The target was a RinA family phage transcriptional regulator from Weissella paramesenteroides.

Target sequence: MTSKETATVAAWLRRYPELDVEIKRTEFELMVKRNETDENIGGGRMQNNNTHAFESTVIKVADDKKLNTLTHNQKTIRRMVGRESDEMQTLINELYFKRHTQETMVSLAIKFGVSRALLFRQRNAFFKRLYKRLLTEE

Starting antibody Fv, numbered sequentially along its heavy (H:) and light (L:) chains: VH: EVKLVESGGGLVQPGGSLTLSCATSGFAISDATMYWVRQTPEKRLEWVAYIFTRSNYTYYSDAVKGRFTISRDNAKNTLFLQMSRLKSEDTAVYYCARKENSLRSYWGQGTSVTVSS VL: DVVMTQTPLSLPVSLGDQASISCRSSQSLQNLVGIAYLHWYLQKPGQSPKLLIYKASNLDSGVPDRFSGSGSGTDFTLKISRVEAEDLGVYFCSQNRVIPPVTFGGGTKLEIK

The predicted pose of the binder on its target:
């Protein structure tokens, strides 16, 4: 697993606590845009179907992709973390979900009663599985 | 079979000292996180001290920090709690425990410590 | 440490009654994927505490279905739909978020009126 892939997973996990707010904000923005589009369609009765329909479709597809990525990744993280052992869920919560953690990989290894090397291998294996399921931007 | 047997409890005067032992079998004590929990006469359960697996790290409750020492003898498969400067509030049944996972531990039968003038 | 507050401290009942015990924590026991690390134990006379309910609502093996657990965040409840003689003893809630230390509520003695 590359360091870029590891950083991508870490970034999504650190973003996870704020995803509810981001999703609701994105939904609100789309609702405002759809209301503006409906007013324009109603007022633009003489609209050229091919030109305006294509532009409206492109905007809808782009906005749907952003919302789909946020909601898919939120659900994926919730499901995949929730299926992990209590130790791994605790590791993810302490080192990635919390903004201000007092724990490190070393301190958690001590408290979980495993070697540092084993805990890193377990975390890396989980990251590899999660990366395969996340929707990532190019 | 995992077994834990506490001993060394008794009656002691305030300011006194006492060492509790926990004889274990069915596992290597070095491979487990071990701890002491006490139950007061009011039946409250209070954690006392931890010693973590395969390490020298210990962790103490504020009520006993600086007065109690948790240790183990890996060769004898025995956990210890050295108690000093005992107070009346240290009166309790002391349980030795092996942490199994986040949900359960193996507990011994307990040994009674009474601190009374 | 996470402080656990349990009410009532004593709960006298008649056999066949419903019983309800409350547990409140000083911090949320629920992680961000929805798992609550709140557990219930029953201690019968002369015994060490034994697990009854884990992760707020899951019955341990062999526990009768007249027991149920509910709650989230900081507020949790244990219920017994019909109290039987074997249910008498002291009930403890406990937090164990995997990282030591474990902490316990003050206990609730379930006893016959």
């Amino acid at each position: 697993m590359t360091s870029k892939e590891t950083a991508t997973v870490a970034a999504w996990l650190r973003r996870y606590p704020e995803l509810d707010v981001e999703i609701k904000r994105t939904e609100f923005e789309l609702m405002v845009k759809r209301n503006e589009t409906d007013e324009n369609i109603g007022g633009g009765r003489m609209q050229n179907n091919n030109t305006h329909a294509f532009e409206s479709t492109v905007i809808k597809v782009a906005d749907d992709k952003k919302l789909n990525t946020l909601t898919h990744n939120q659900k994926t993280i919730r499901r995949m973390v929730g299926r992990e052992s209590d130790e791994m869920q605790t590791l993810i919560n302490e080192l990635y979900f919390k903004r201000h953690t007092q724990e490190t990989m070393v301190s958690l290894a001590i408290k979980f009663g495993v070697s540092r090397a084993l805990l890193f291998r377990q975390r890396n294996a989980f990251f590899k599985r999660l990366y395969k399921r996340l929707l990532t931007e190019e | 079979e995992v077994k834990l047997v506490e001993s060394g409890g008794g009656l002691v005067q305030p300011g006194g000292s006492l060492t509790l032992s926990c004889a274990t079998s069915g596992f290597a004590i070095s491979d487990a996180t071990m701890y002491w929990v006490r139950q007061t006469p009011e039946k409250r359960l209070e954690w006392v001290a931890y010693i973590f697996t395969r390490s020298n790290y210990t962790y103490y409750s504020d009520a006993v920090k600086g007065r109690f020492t948790i240790s183990r003898d890996n060769a004898k498969n025995t956990l210890f709690l050295q108690m000093s400067r005992l107070k009346s509030e240290d009166t309790a049944v002391y349980y030795c425990a092996r942490k199994e996972n986040s949900l359960r531990s193996y507990w011994g039968q307990g040994t009674s410590v009474t601190v009374s003038s | 440490d996470v402080v656990m507050t349990q009410t009532p401290l004593s709960l006298p009942v008649s056999l066949g009654d419903q019983a309800s015990i409350s547990c409140r924590s000083s911090q949320s026991l629920q992680n961000l994927v929805g798992i609550a690390y709140l557990h219930w134990y029953l201690q019968k006379p002369g015994q060490s505490p034994k697990l009854l309910i884990y992760k707020a609502s899951n019955l341990d093996s062999g526990v009768p279905d007249r027991f149920s657990g509910s709650g989230s965040g900081t507020d949790f409840t244990l219920k017994i739909s019909r109290v039987e003689a074997e249910d008498l003893g002291v009930y403890f809630c406990s937090q164990n978020r995997v990282i030591p230390p474990v902490t316990f509520g003050g206990g609730t003695k379930l006893e016959i009126k």

All structures and binding effects described here were computed, and none was measured.

## Variant 1

The change was L:lysine 55 to threonine, in CDR-L2, where the lysine formed a salt bridge with target Asp86. With threonine in place, the binder was predicted to fall far below the starting design. No reliable complex was obtained, probably because a short, neutral side chain could neither reach the aspartate nor balance its charge.

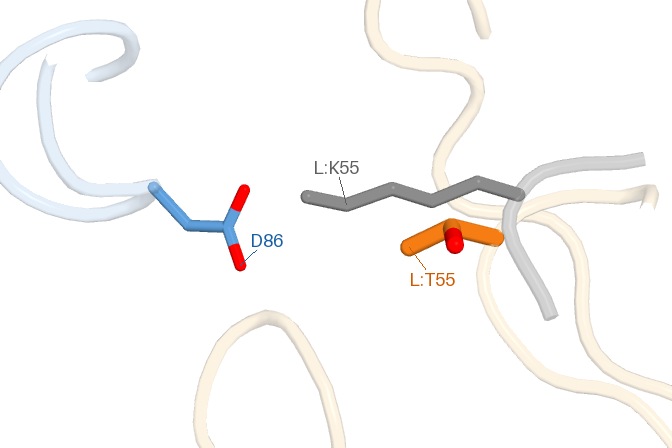
L:lysine 55 to threonine, overlaid on the earlier pose beside target Asp86, with the old side chain gray, the new one orange and target residues blue. Dashes in these pictures mark polar contacts in a single prediction; the text goes by what most predictions agree on, which may be fewer bonds.

## Variant 2

H:serine 30 to arginine (CDR-H1) was paired with L:tyrosine 37 to valine (CDR-L1). The serine had no consistent target contact, whereas the tyrosine lay against target Asp86 and hydrogen-bonded to it. Together, the changes severely impaired predicted binding, leaving the pose uncertain. Loss of the tyrosine hydroxyl was a plausible cause, although the arginine may have contributed.

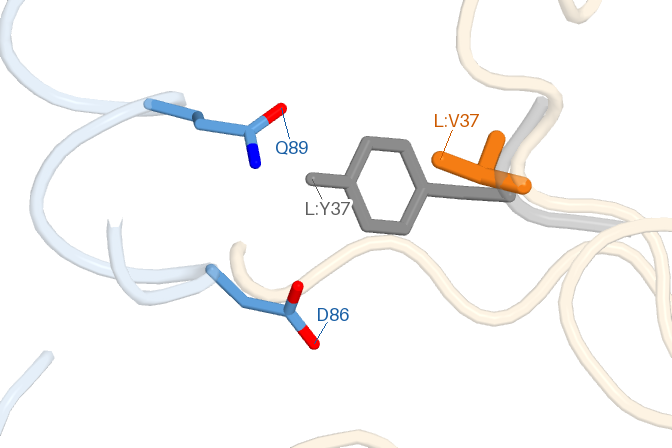
L:tyrosine 37 to valine, with target Asp86 and Gln89.

## Variant 3

This variant combined L:valine 33 to threonine (CDR-L1) and L:valine 98 to lysine (CDR-L3). L:Val33 rested on target Arg78, Val81 and Gly82, and L:Val98 on target Asp86, Glu87, Thr90 and Phe112. It seemed from the prediction that the variant bound far less strongly than the running best. No dependable pose emerged. Both changes put polar groups into nonpolar packing positions, where shedding water may have been costly.

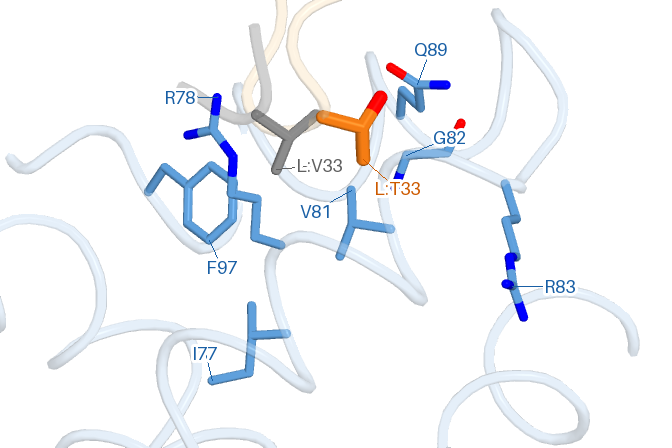
L:valine 33 to threonine, overlaid on the earlier pose near target Arg78, Val81, Gly82 and Phe97.

## Variant 4

L:proline 100 to threonine replaced a CDR-L3 residue that only grazed target Lys111. The model indicated greatly impaired binding and could not place the binder with confidence. So marginal a contact did not explain the loss. Proline restricts the backbone, and may have held the neighbouring L:Val98 and L:Ile99 in position.

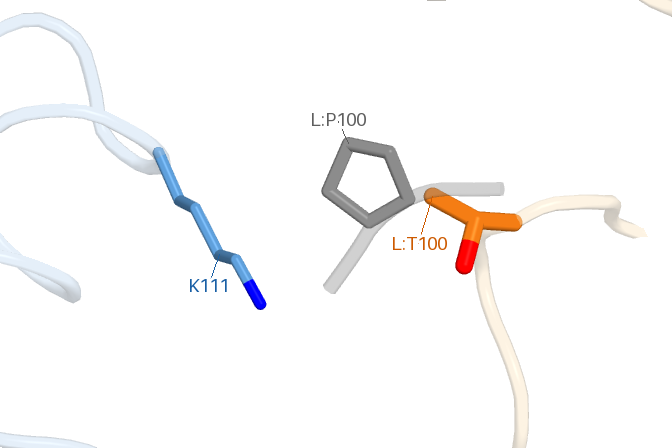
L:proline 100 to threonine, with target Lys111.

## Variant 5

H:phenylalanine 52 to glutamine (CDR-H2) accompanied L:isoleucine 99 to threonine (CDR-L3). The phenylalanine lay against target Ile110 and Lys111, and the isoleucine against target Thr90, Glu94, Glu103 and Leu108. With both changes in place, the binder was predicted to underperform the running best by a wide margin. Its pose was unresolved. Each change gave up hydrophobic surface, and either could have been responsible.

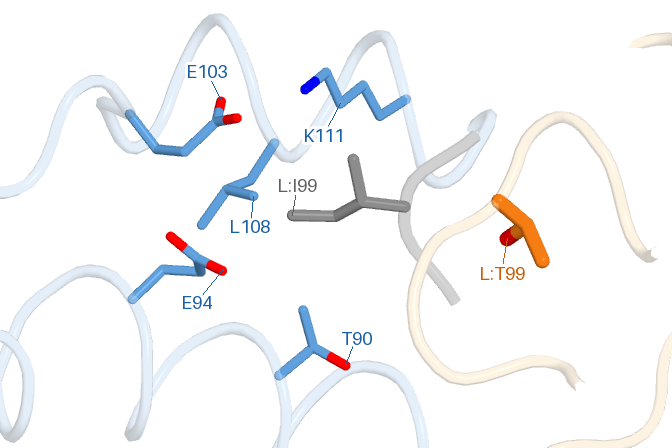
L:isoleucine 99 to threonine, with target Thr90, Glu94, Glu103, Leu108 and Lys111.

## Variant 6

Both changes fell in CDR-L1: L:leucine 32 to arginine and L:tyrosine 37 to lysine. The leucine nestled against target Tyr16, Pro17 and Phe97, with a backbone hydrogen bond to Tyr16, and the tyrosine engaged target Asp86. When introduced, the pair sharply reduced predicted binding, and no credible complex formed. Arginine probably suited the ring-lined patch poorly, and any attraction between the new lysine and the aspartate was insufficient.

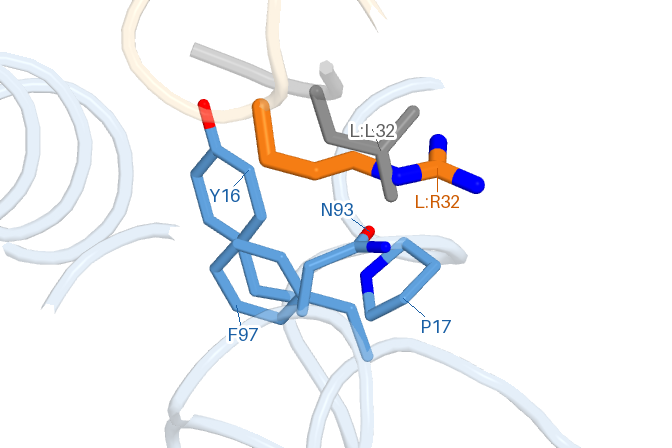
L:leucine 32 to arginine, with target Tyr16, Pro17, Asn93 and Phe97.

## Variant 7

H:phenylalanine 52 to leucine altered the ring that lay against target Ile110 and Lys111. This variant appeared in the model to bind less strongly than the running best. Leucine still touched Ile110 but lost Lys111, suggesting that hydrophobicity alone was not enough and that a broad ring was needed to span both.

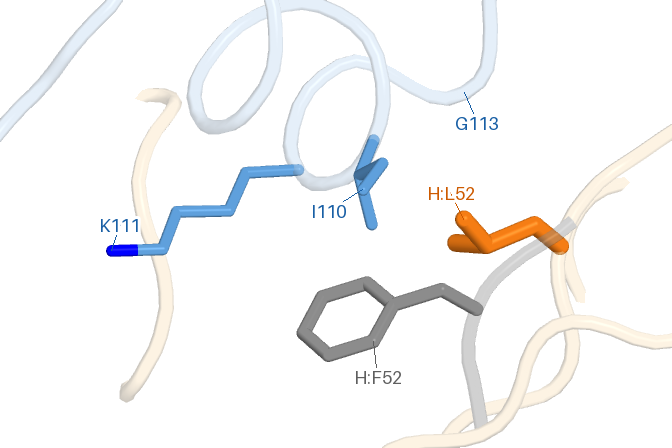
H:phenylalanine 52 to leucine, with target Ile110, Lys111 and Gly113.

## Variant 8

L:valine 98 to leucine lengthened the side chain that met target Asp86, Glu87, Thr90 and Phe112. The model reported improved binding, and this variant became the running best. Leucine contacted Asp86 and Thr90 but not the others, so the contacts did not explain the gain. Its larger nonpolar side chain may have fitted the helix surface more closely.

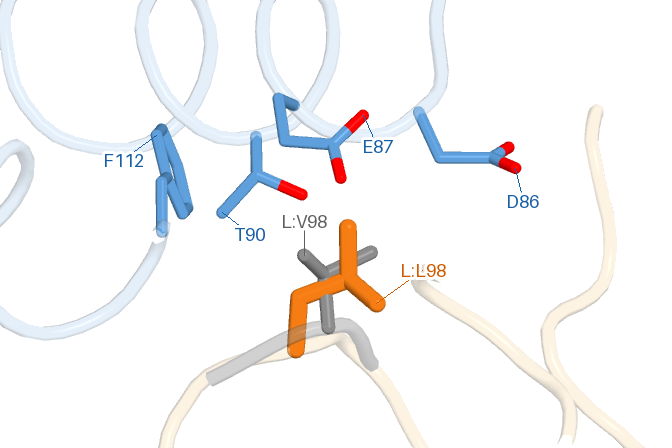
L:valine 98 to leucine, with target Asp86, Glu87, Thr90 and Phe112.

## Variant 9

L:leucine 32 to aspartate was combined with L:isoleucine 99 to leucine. L:Leu32 occupied the patch of target Tyr16, Pro17 and Phe97, while L:Ile99 touched target Thr90, Glu94 and Glu103. With these changes, the binder was predicted to fare much worse than the running best and had no trustworthy pose. A charge on the hydrophobic patch was the likelier cause, as with arginine earlier, although neither was tested alone.

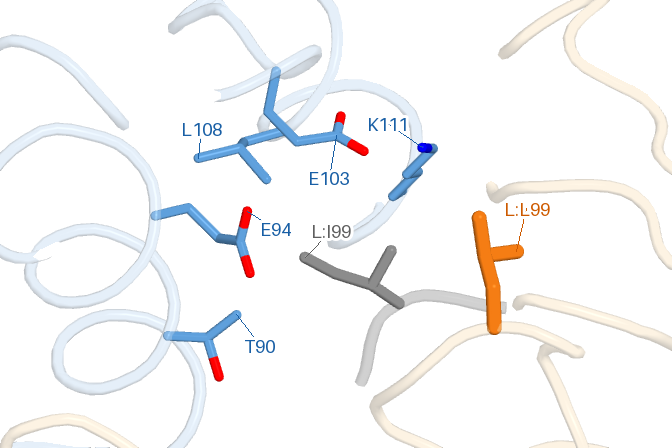
L:isoleucine 99 to leucine, overlaid on the earlier pose near target Thr90, Glu94, Glu103, Leu108 and Lys111.

## Variant 10

The changes were L:tyrosine 37 to alanine and L:proline 100 to glycine. In the running best, the tyrosine hydrogen-bonded to target Asp86 and Gln89, and the proline rested on target Lys111. Introducing both greatly impaired predicted binding. Neither new residue maintained contact with the target, and H:Phe52 lost its packing against target Ile110. Missing hydrogen bonds, a looser CDR-L3 or both may have unsettled the interface.

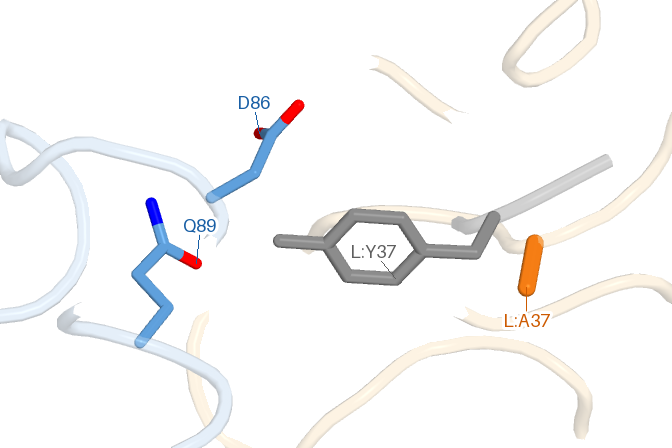
L:tyrosine 37 to alanine, with target Asp86 and Gln89.

## Variant 11

H:phenylalanine 52 to tyrosine was paired with L:leucine 32 to tyrosine. The original residues lay against target Ile110 and Lys111, and target Tyr16, Pro17 and Phe97, respectively. The variant seemed, by prediction, to bind more strongly than the running best, and both changes were carried forward.

H:Tyr52 preserved the phenylalanine's contacts. L:Tyr32 kept those of leucine and added packing and a backbone hydrogen bond with target Asn93, which L:Asn31 now also touched. L:Leu98 exchanged target Thr90 for Phe112, L:Val33 lost target Gly82, and L:Arg97 approached the like-charged target Lys98. Fuller coverage of the aromatic patch may have helped, but neither tyrosine could be credited individually.

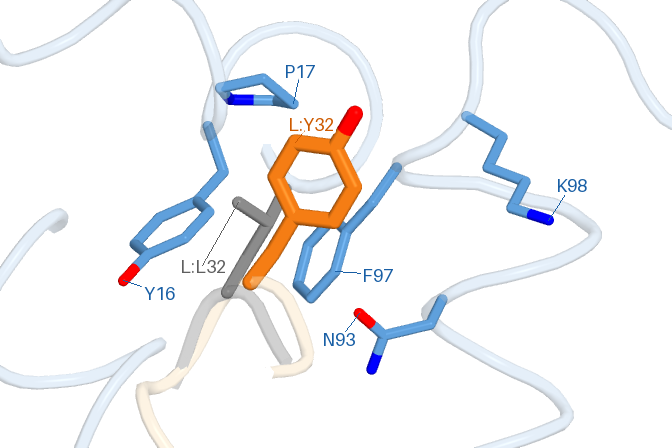
L:leucine 32 to tyrosine, with target Tyr16, Pro17, Asn93, Phe97 and Lys98.

## Variant 12

L:isoleucine 35 to threonine changed a CDR-L1 residue that only brushed target Gln89. The model indicated improved binding, making this the running best. Threonine hydrogen-bonded to Gln89, and L:Val33 regained contact with target Gly82. The hydroxyl probably gave the glutamine amide a partner while preserving the side chain's branched shape.

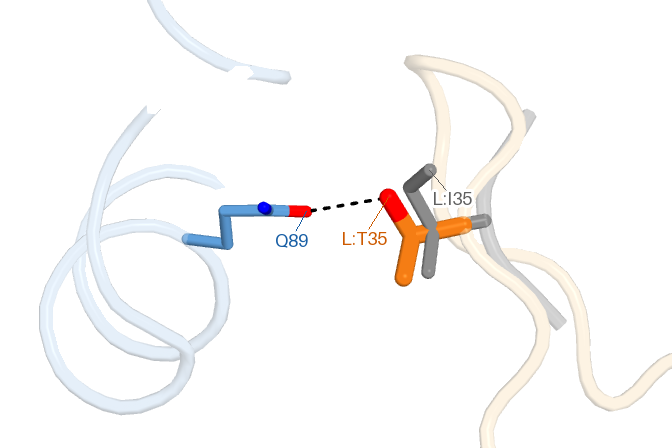
L:isoleucine 35 to threonine, with target Gln89.

## Variant 13

L:asparagine 31 to arginine replaced a CDR-L1 residue that hydrogen-bonded to target Gln89 and lay against target Asn93. With arginine in place, the binder was predicted to trail the running best considerably. Arginine lost the Gln89 bond and scarcely reached Asn93. L:Tyr32 lost its backbone bond to Asn93 and L:Tyr37 disengaged from target Asp86, although L:Ile99 gained contact with target Lys111. The long side chain probably displaced a closely fitted loop.

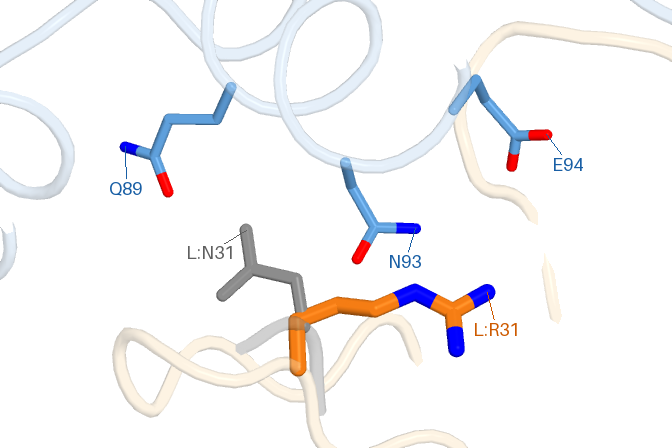
L:asparagine 31 to arginine, with target Gln89, Asn93 and Glu94.

## Variant 14

L:leucine 98 to asparagine altered a residue then in contact with target Asp86, Glu87 and Phe112. When introduced, it impaired predicted binding. Asparagine hydrogen-bonded to Glu87 and still touched Phe112, but neither it nor L:Lys55 packed against Asp86 any longer, and L:Ile99 lost target Glu103. The new bond apparently did not repay the lost nonpolar packing.

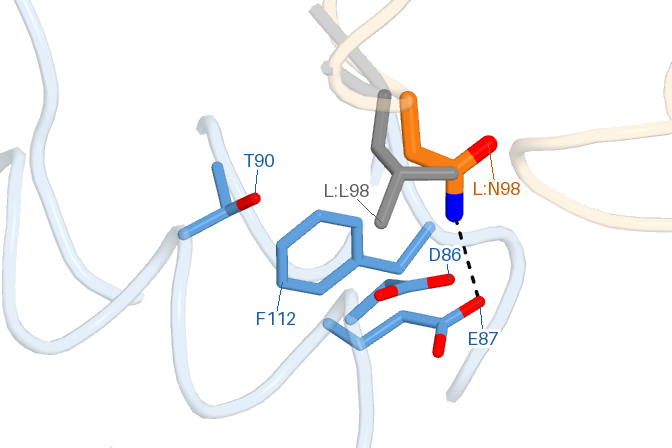
L:leucine 98 to asparagine, with target Asp86, Glu87, Thr90 and Phe112.

## Final design and target preferences

Variant 12 was the best overall, with a confidently modelled interface and far better predicted binding than the starting design. It carried H:phenylalanine 52 to tyrosine, L:leucine 32 to tyrosine, L:isoleucine 35 to threonine and L:valine 98 to leucine.

Final sequence: VH: EVKLVESGGGLVQPGGSLTLSCATSGFAISDATMYWVRQTPEKRLEWVAYIYTRSNYTYYSDAVKGRFTISRDNAKNTLFLQMSRLKSEDTAVYYCARKENSLRSYWGQGTSVTVSS VL: DVVMTQTPLSLPVSLGDQASISCRSSQSLQNYVGTAYLHWYLQKPGQSPKLLIYKASNLDSGVPDRFSGSGSGTDFTLKISRVEAEDLGVYFCSQNRLIPPVTFGGGTKLEIK

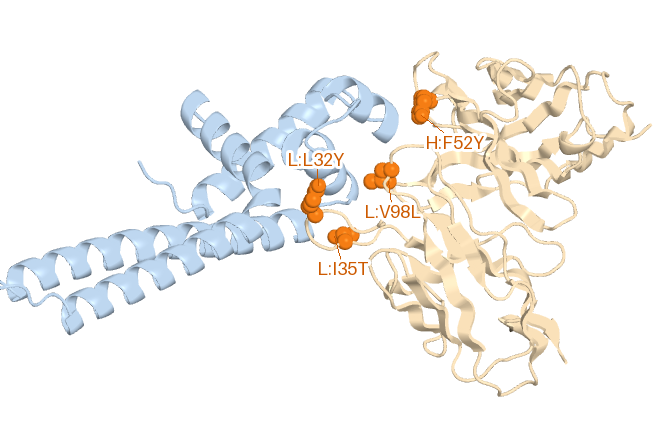
The final complex, with the target pale blue, the binder pale orange and side chains differing from the start as orange spheres.

The predictions favored an interface carried mainly by the light chain. Along the target helix, Asp86 was best served by the charge of L:Lys55 and the hydrogen-bonding ring of L:Tyr37, and Gln89 by the compact polar side chains of L:Asn31 and L:Thr35. L:Arg97, which was never varied, formed a salt bridge with target Glu94.

Around these polar contacts, the predictions favored nonpolar packing: L:Tyr32 and L:Val33 near target Tyr16 and Phe97, L:Leu98 against target Phe112, and L:Ile99 against target Leu108. They also favored an aromatic ring at H:52 across target Ile110 and Lys111, and proline at L:100. The preferences at L:32, L:33, L:37 and L:99 rested on paired changes and were less certain.

The changes to avoid, by prediction, were removing the partners of target Asp86, placing a long charged side chain at L:31, replacing L:Pro100, and putting charges or small polar groups at the packing positions, even where a new hydrogen bond could form.